# Editing a nanobody against a Fusobacterium nuclease-domain protein

The starting design is a 124-residue nanobody that sets all three CDR loops against a PD-(D/E)XK nuclease domain-containing protein from Fusobacterium mortiferum.

Target sequence: ITKYYENPYHMLLLGFFYALDGYYLPKSNMEAGYGRADIILFPRDKTKAGYILELKRAYTKKPEKEVEKALQQIEDNKYYVELERYGVKEIVKLGYVFDGKKVISSYVK

Starting nanobody: QVQLVESGGGLVQAGDSLRVSCAGSGFPSFLFLTGWFRQAPGKEREFVASIDILGDTNYADSVRGRFTISRDNAESMMYLQMNSLKPEDTAVYYCAASLRSSSGGTGPEYYDYWGQGTQVTVSS

Folding the sequences together gives this model.
Amino acid sequence: ITKYYENPYHMLLLGFFYALDGYYLPKSNMEAGYGRADIILFPRDKTKAGYILELKRAYTKKPEKEVEKALQQIEDNKYYVELERYGVKEIVKLGYVFDGKKVISSYVK
Amino acid sequence: QVQLVESGGGLVQAGDSLRVSCAGSGFPSFLFLTGWFRQAPGKEREFVASIDILGDTNYADSVRGRFTISRDNAESMMYLQMNSLKPEDTAVYYCAASLRSSSGGTGPEYYDYWGQGTQVTVSS
């Protein structure tokens, strides 16, 4: 992990994905955008949804706002293009905000 | 599509243990806040337990110390181990999952996906 927006949860989630790989192929991009971590899950069965995760670490009183920014970053950086090129019909975009002990998340299809 | 299927319900006596399971398909289950709810006849569906993507668990006060939620990410299975069962635990138990997480995740409105339920009956 680079020094930009260090996110230890990115490494934890990647570990889970590699341990569970029978149905999904993970791709991690640590330098997408301005050094944020994202994970794209390519389903082996293309009739299943593909997933795009944008993970942020933020200590804030307004975590819902940071989740909205994470979802917007997925759109701005066009992370979904790789899944479209892969042939997936349904894409789920997930924003996660971690503050050390808690996680707040939301999604857009 | 995302599907959740519960199993393992049944009839047991007070003081017994029972494990109910939830099989997830169509999604990588570890991306979800997952939980168990229950509904007794004539009552509202109530929160039992949840486990988030970090593995942090939350329990209703009525089951804390007796029930344990867990998951097997490799098999996309979620479990509820129910010990020291009481007649008051009689209910249909529902597995639920959410791509959204907010403080506690105890309201059913925060969960997007639900199983059909499995009946647990505890006789005295």

Numbering runs sequentially along each chain, with no antibody scheme. In CDR1, binder P28, F30 and L31 cover a hydrophobic patch formed by target helix residues F16, F17 and L20 and strand residues Y24, L41, Y51 and L53. In CDR2, binder I53 and L54 lie against target Y9, Y96, F98 and V103. CDR3 meets the target strand bearing S105 and Y107.

Every structure and change in binding reported here is a prediction, with nothing measured. Each round starts from the incumbent, the best design so far.

## Round 1: S101Q

Binder S101 in CDR3 hydrogen-bonds to target S105 through its backbone. Set against the starting design, S101Q is predicted to bind better and becomes the incumbent. Glutamine keeps those bonds and adds packing on target Y96, V103, I104 and S105, probably covering surface that serine cannot reach.

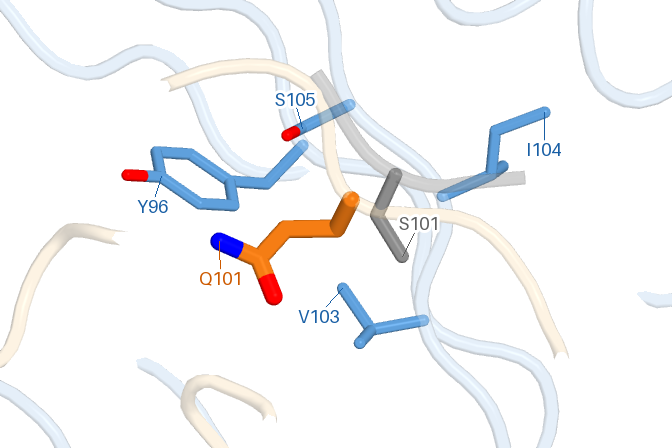
S101Q, with the old side chain gray, the new one orange, and target Y96, V103, I104 and S105 blue. Each close-up shows one of several predicted models, with close polar atoms joined by dashes; only those that persist from model to model count as bonds in the text.

## Round 2: L54S+Q101S

Binder L54 rests on target Y9, F98, K102 and V103, while Q101S undoes the previous replacement. The pair is a large downgrade to predicted binding, and the variant cannot be placed reliably. The starting design docks with serine at 101, so losing the hydrophobic leucine is the likelier cause.

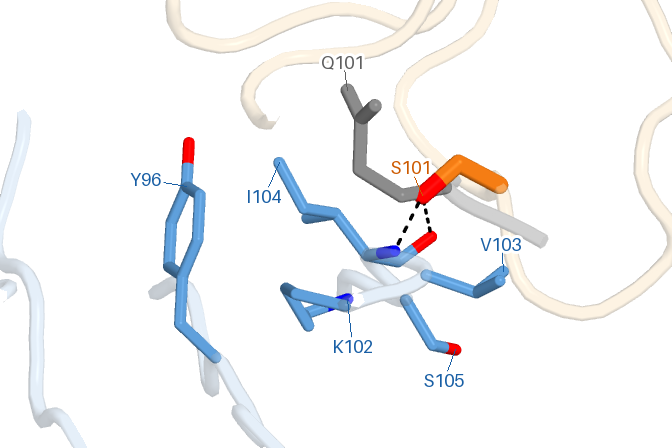
Q101S beside target Y96, K102, V103, I104 and S105.

## Round 3: F30V+Q101L

Binder F30 lies on target F16, F17 and L20, and binder Q101 on target Y96 and V103 to S105. Benchmarked against the incumbent, the variant ranks lower for computed binding. The pose shifts: binder V30 has no stable contact, L101 loses the bonds to target S105, and binder L31 lets go of target F17, L53 and Y96. New helix contacts from binder F32 and I53 apparently do not compensate. This round cannot divide the blame.

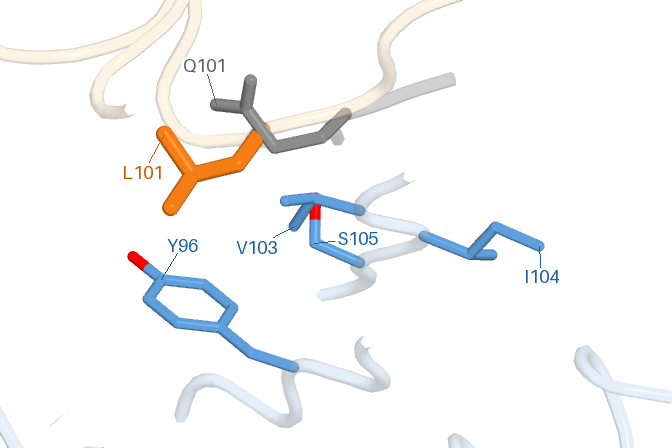
Q101L with target Y96, V103, I104 and S105.

## Round 4: P28Y

Binder P28 in CDR1 nestles against target L20, Y24 and Y51. Relative to the incumbent, P28Y shows a large loss of predicted affinity. No dependable pose emerges; tyrosine may be too bulky, or the loop may need proline's rigidity.

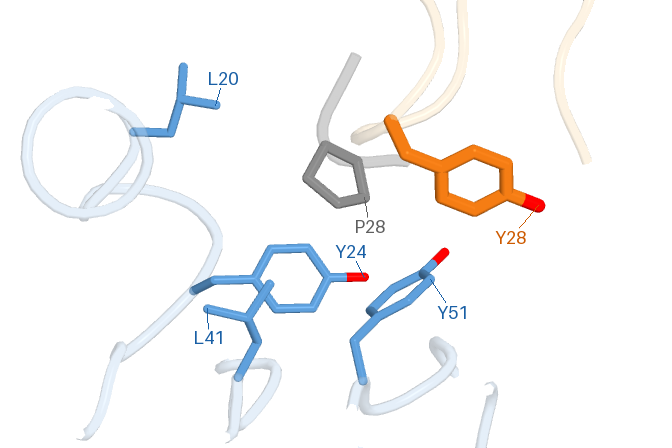
P28Y among target L20, Y24, L41 and Y51.

## Round 5: L99P+Q101L

Binder L99 contacts target L94 and Y107 and, like binder Q101, bonds through its backbone to target S105. Carrying both replacements, the nanobody is expected to bind far more weakly than the incumbent. Its placement is uncertain. Proline restricts the backbone and lacks an amide hydrogen, which could disturb the strand contact, though the two changes are not separated here.

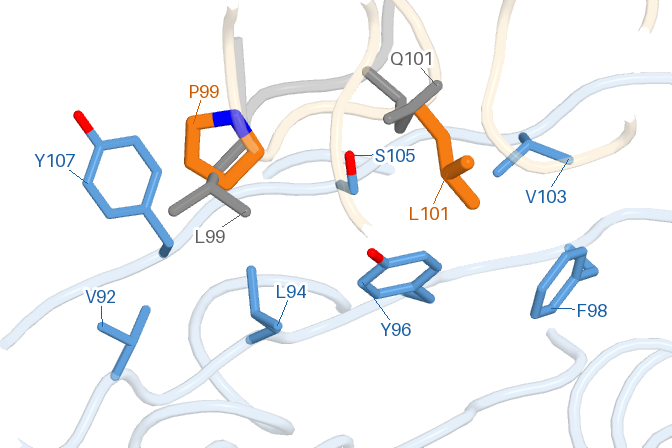
L99P+Q101L with target L94, Y96, V103, S105 and Y107.

## Round 6: L99W

Binder L99, which lies against target L94 and Y107, now changes alone. L99W is predicted to reduce affinity sharply. With no trustworthy pose, the reason is tentative: tryptophan is hydrophobic too, but may not fit leucine's space.

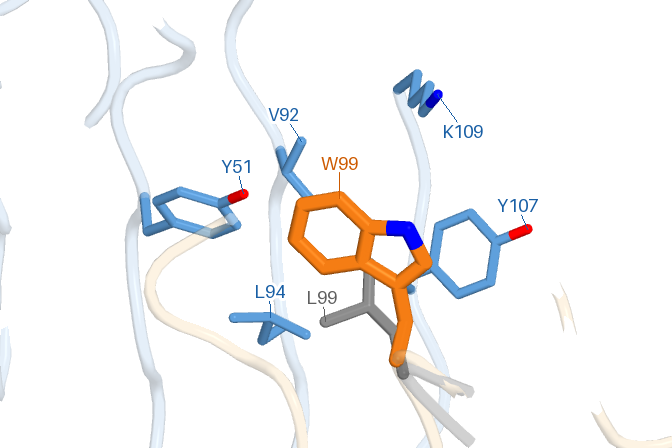
L99W near target Y51, V92, L94, Y107 and K109.

## Round 7: D112W

Binder D112 in CDR3 both touches and hydrogen-bonds to target Y107. Assessed against the incumbent, D112W has worse computed binding. Tryptophan still contacts that tyrosine but loses the hydrogen bond, suggesting that the polar interaction is worth more than added aromatic surface.

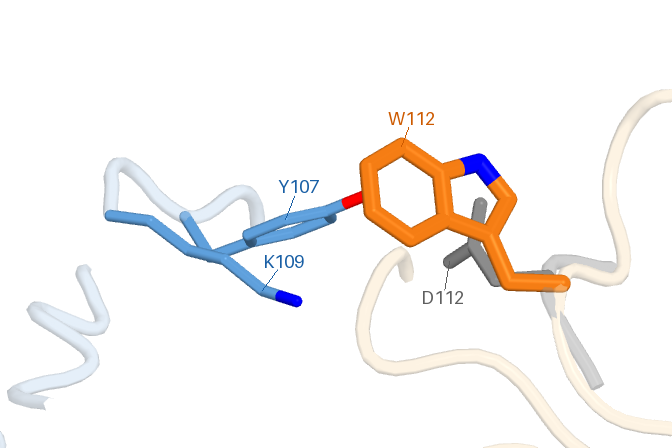
D112W beside target Y107 and K109.

## Round 8: L54W

Binder L54 in CDR2 sits among target Y9, F98, K102 and V103. L54W amounts to a major downgrade in modelled binding. The complex has no reliable arrangement, perhaps because the indole ring overfills a site suited to leucine.

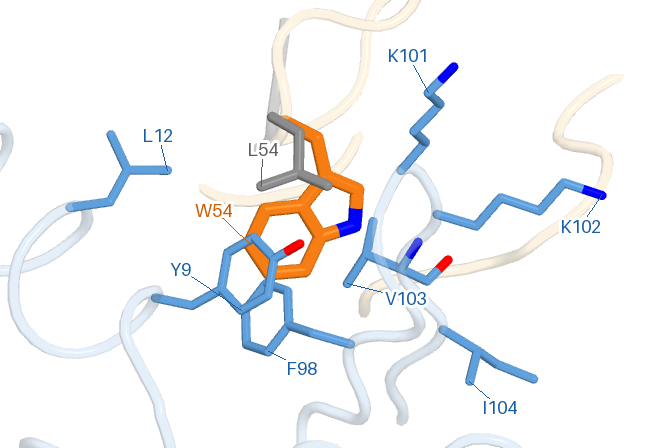
L54W with target Y9, L12, F98, K102 and V103.

## Round 9: L54V+Q101W

Binder L54 and Q101 both touch target V103, with the leucine also reaching target Y9 and F98, and the glutamine target Y96 and S105. The variant ranks far below the incumbent for predicted binding and has no convincing pose. Valine may be too short, tryptophan too large, or both.

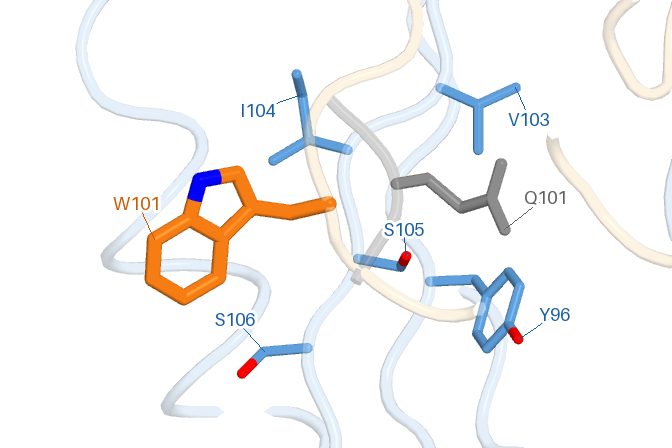
Q101W against target Y96 and V103 to S106.

## Round 10: D52W

Binder D52 in CDR2 leans on target V103. Compared with the incumbent, D52W shows a steep loss of computed affinity. Its contacts cannot be assigned with confidence, but a large ring could crowd the spot where CDR2 and CDR3 converge.

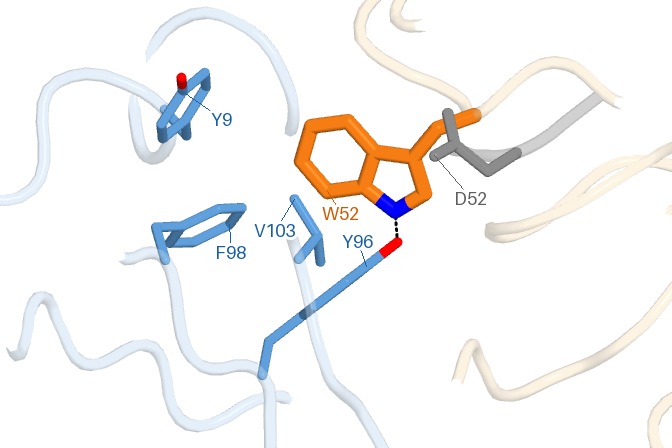
D52W near target Y9, Y96, F98 and V103.

## Round 11: Q101H+S102M

Binder Q101 covers target Y96 and V103 to S105, while binder S102 only grazes target V103. With both replaced, the nanobody is expected to be a much weaker binder. No credible pose results, so contacts cannot show which replacement is responsible.

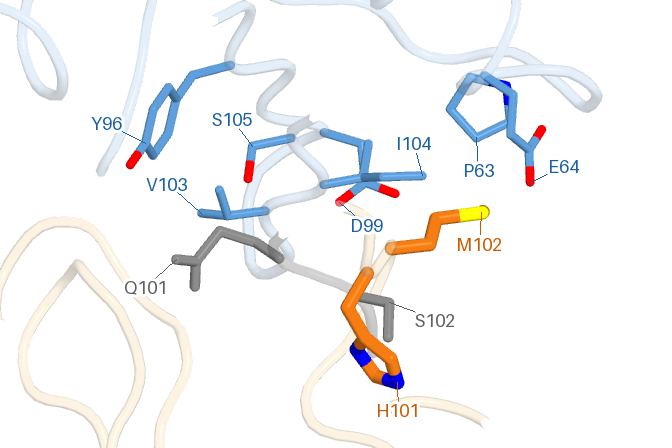
Q101H+S102M with target Y96, D99, V103, I104 and S105.

## Round 12: Q101L

Binder Q101 changes alone, at the point where the CDR3 backbone pairs with that of target S105. Q101L is predicted to reduce affinity. Leucine touches target Y96, F98 and V103 and keeps a hydrogen bond to S105, but the backbone pairing and the packing on target I104 and S105 disappear. Glutamine probably holds the loop in better register. Since this variant still docks, L99P is the likelier reason that round 5 does not.

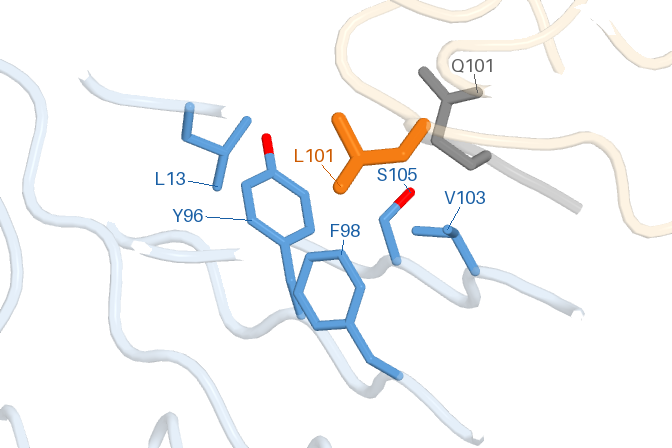
Q101L among target L13, Y96, F98, V103 and S105.

## Round 13: G26H+L54F

Binder G26 in CDR1 brushes target Y24 and K48, and binder L54 contacts target Y9, F98, K102 and V103. Weighed against the incumbent, the variant's modelled binding is worse. The histidine finds target Y23, but the phenylalanine retains only target F98 and V103. Binder D52 also loses target V103, and binder Q101 loses target Y96. The larger ring at 54 may displace its neighbors, although neither replacement is isolated.

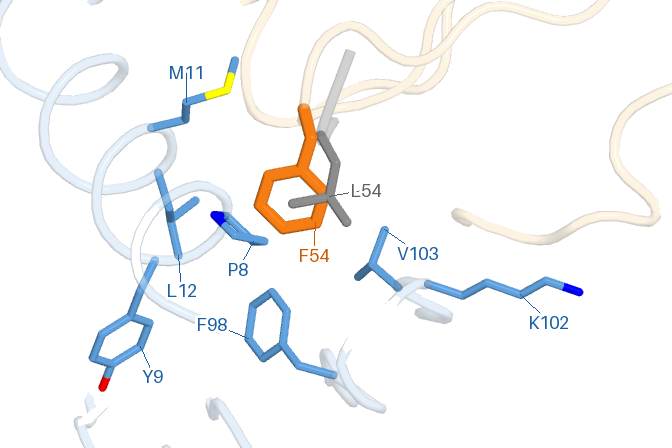
L54F with target Y9, L12, F98, K102 and V103.

## Round 14: P28L

Binder P28, seated on target L20, Y24 and Y51, becomes leucine. This is a large downgrade to predicted binding, with no reliable pose. Together with P28Y, it suggests that hydrophobicity cannot substitute for proline's compact shape or backbone constraint.

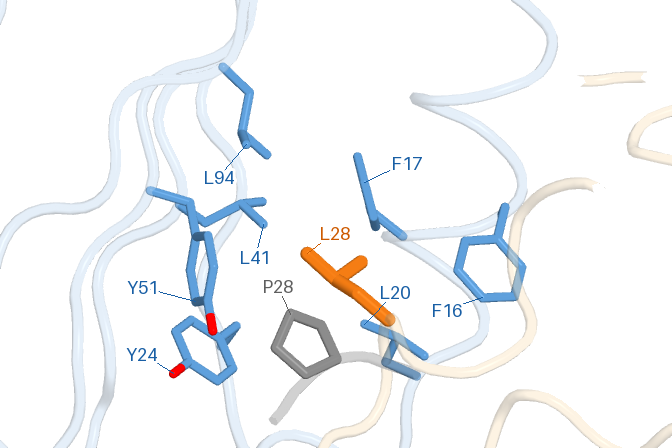
P28L near target F17, L20, Y24, L41 and Y51.

## Round 15: F30I+S102D

Binder F30 presses on target F16, F17 and L20, while binder S102 skims target V103. Benchmarked against the incumbent, the variant ranks higher for computed binding, and both replacements are carried forward with S101Q.

Isoleucine keeps the same helix contacts, and aspartate remains at the margin. Elsewhere, binder S103 gains packing on target K102 and a backbone-to-backbone bond with target V103. Binder L31 picks up target L41 but loses its bond to target Y96. Longer strand pairing may explain the gain, but neither replacement can be credited alone.

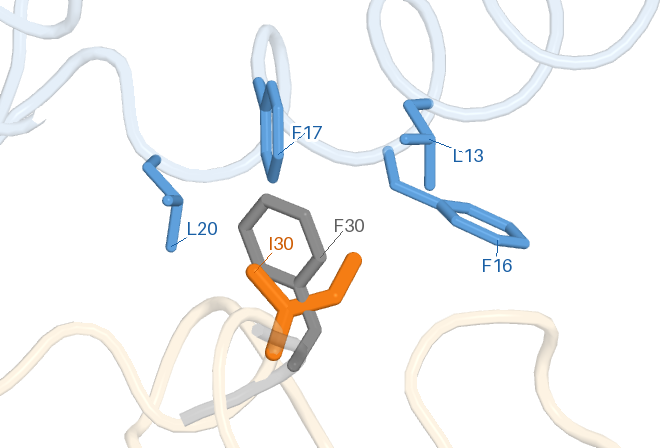
F30I against target L13, F16, F17 and L20.

## Round 16: L31D+D52E

Binder L31 sits among target F17, L41, Y51 and L53, and binder D52 touches target V103. Relative to the new incumbent, the variant shows a large loss of predicted affinity and cannot be positioned confidently. Burying a carboxylate in the leucine's hydrophobic site is a plausible cause, though D52E may contribute.

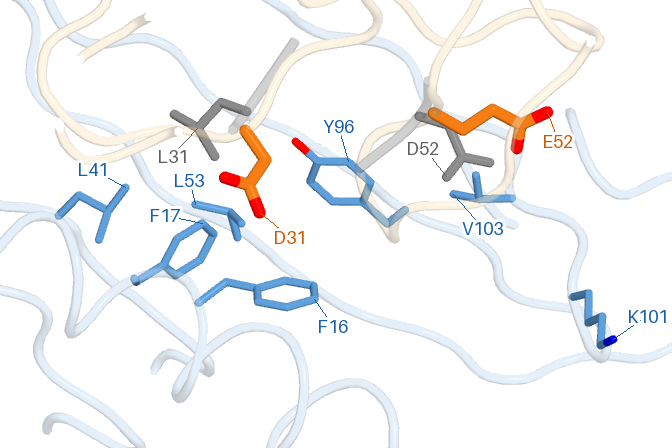
L31D+D52E with target F17, L41, L53, Y96 and V103.

## Round 17: Q101L

In the incumbent carrying F30I+S102D, binder Q101 still spans target Y96 and V103 to S105. With Q101L, this nanobody is expected to bind far more weakly. Leucine reaches target L13, Y96, F98 and V103, but again loses the backbone pairing with target S105. The pose shifts, pulling binder P28 off target Y51 and binder L31 off target F17 and L41, despite new contacts from binder F27 and L99. Position 101 seems to influence how the whole nanobody sits.

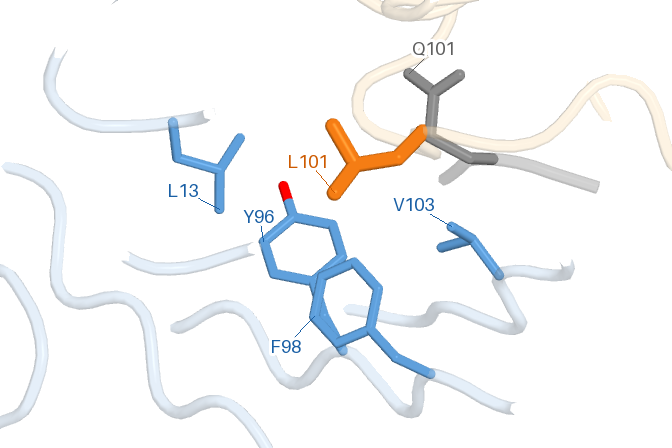
Q101L beside target L13, Y96, F98 and V103.

## Round 18: L54D

Binder L54 now lies against target Y9, F98 and V103. L54D is predicted to reduce affinity greatly, and leaves no dependable pose. A short, charged side chain probably pays to shed water here without replacing leucine's packing.

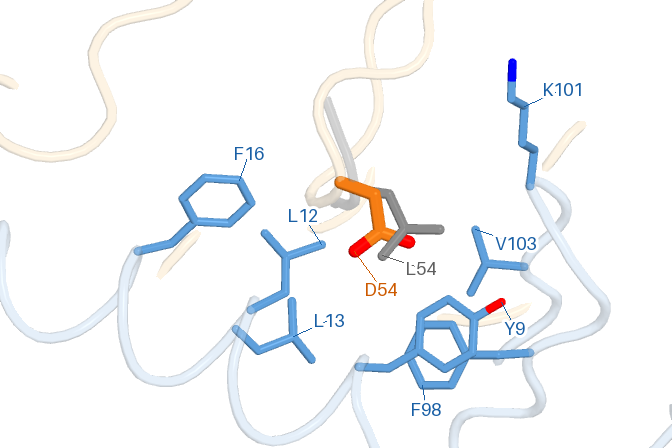
L54D among target Y9, L12, L13, F98 and V103.

## Round 19: D56E

Binder D56 in CDR2 scarcely reaches target K101. Evaluated against the incumbent, D56E has better computed binding and is kept. Glutamate packs against the lysine, its extra methylene probably bringing the opposite charges closer, although no salt bridge is established.

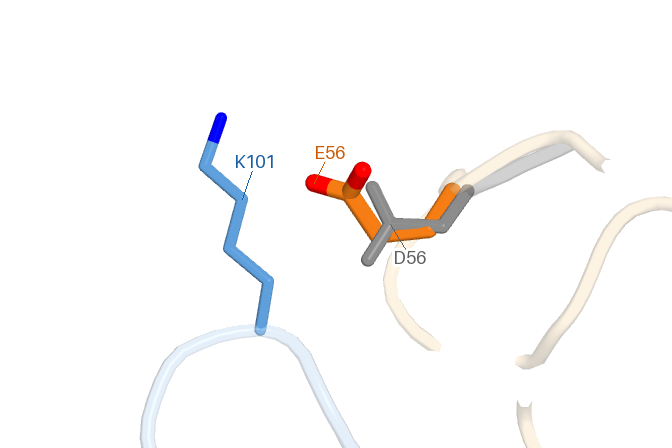
D56E beside target K101.

## The resulting design

The best design is F30I+D56E+S101Q+S102D. Its predicted binding is far better than that of the start, and its interface is modelled with moderate confidence.

Final nanobody: QVQLVESGGGLVQAGDSLRVSCAGSGFPSILFLTGWFRQAPGKEREFVASIDILGETNYADSVRGRFTISRDNAESMMYLQMNSLKPEDTAVYYCAASLRQDSGGTGPEYYDYWGQGTQVTVSS

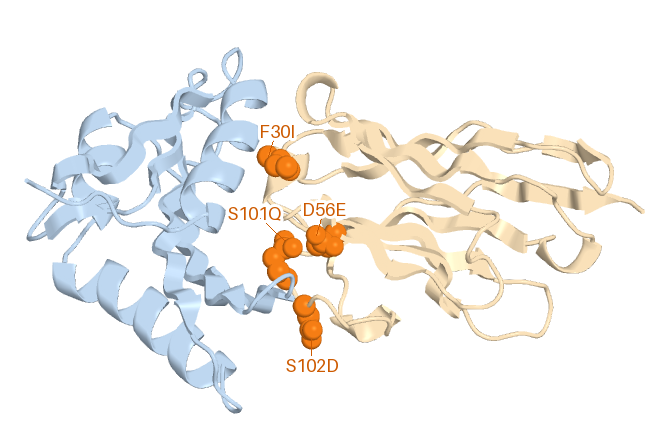
The whole final complex, with the target pale blue, the binder pale orange and the side chains that differ from the start as orange spheres.

## What this target wants from a binder

The predictions favor modestly sized hydrophobic side chains across the target's helix and strand surface. In CDR1, that means proline at 28, isoleucine or phenylalanine at 30, and leucine at 31. In CDR2, leucine at 54 suits the patch around target Y9, F98 and V103; every alternative tried, alone or paired, fares worse. Binder I53 and R100 also contact the target but remain untested.

In CDR3, the predictions favor leucine at 99 against target L94 and Y107, and glutamine at 101, which combines packing with backbone pairing to target S105. Binder S103 extends that pairing to target V103 when F30I and S102D arrive together. At the edges, acidic side chains are preferred: glutamate at 56 to reach target K101, and aspartate at 112, where tryptophan loses a hydrogen bond to target Y107.

The computed results argue against tryptophan at binder positions 52, 54, 99 and 112, larger residues at 28, and leucine at 101. They also disfavor small polar or acidic residues at 54 and, less certainly, aspartate at 31 and proline at 99.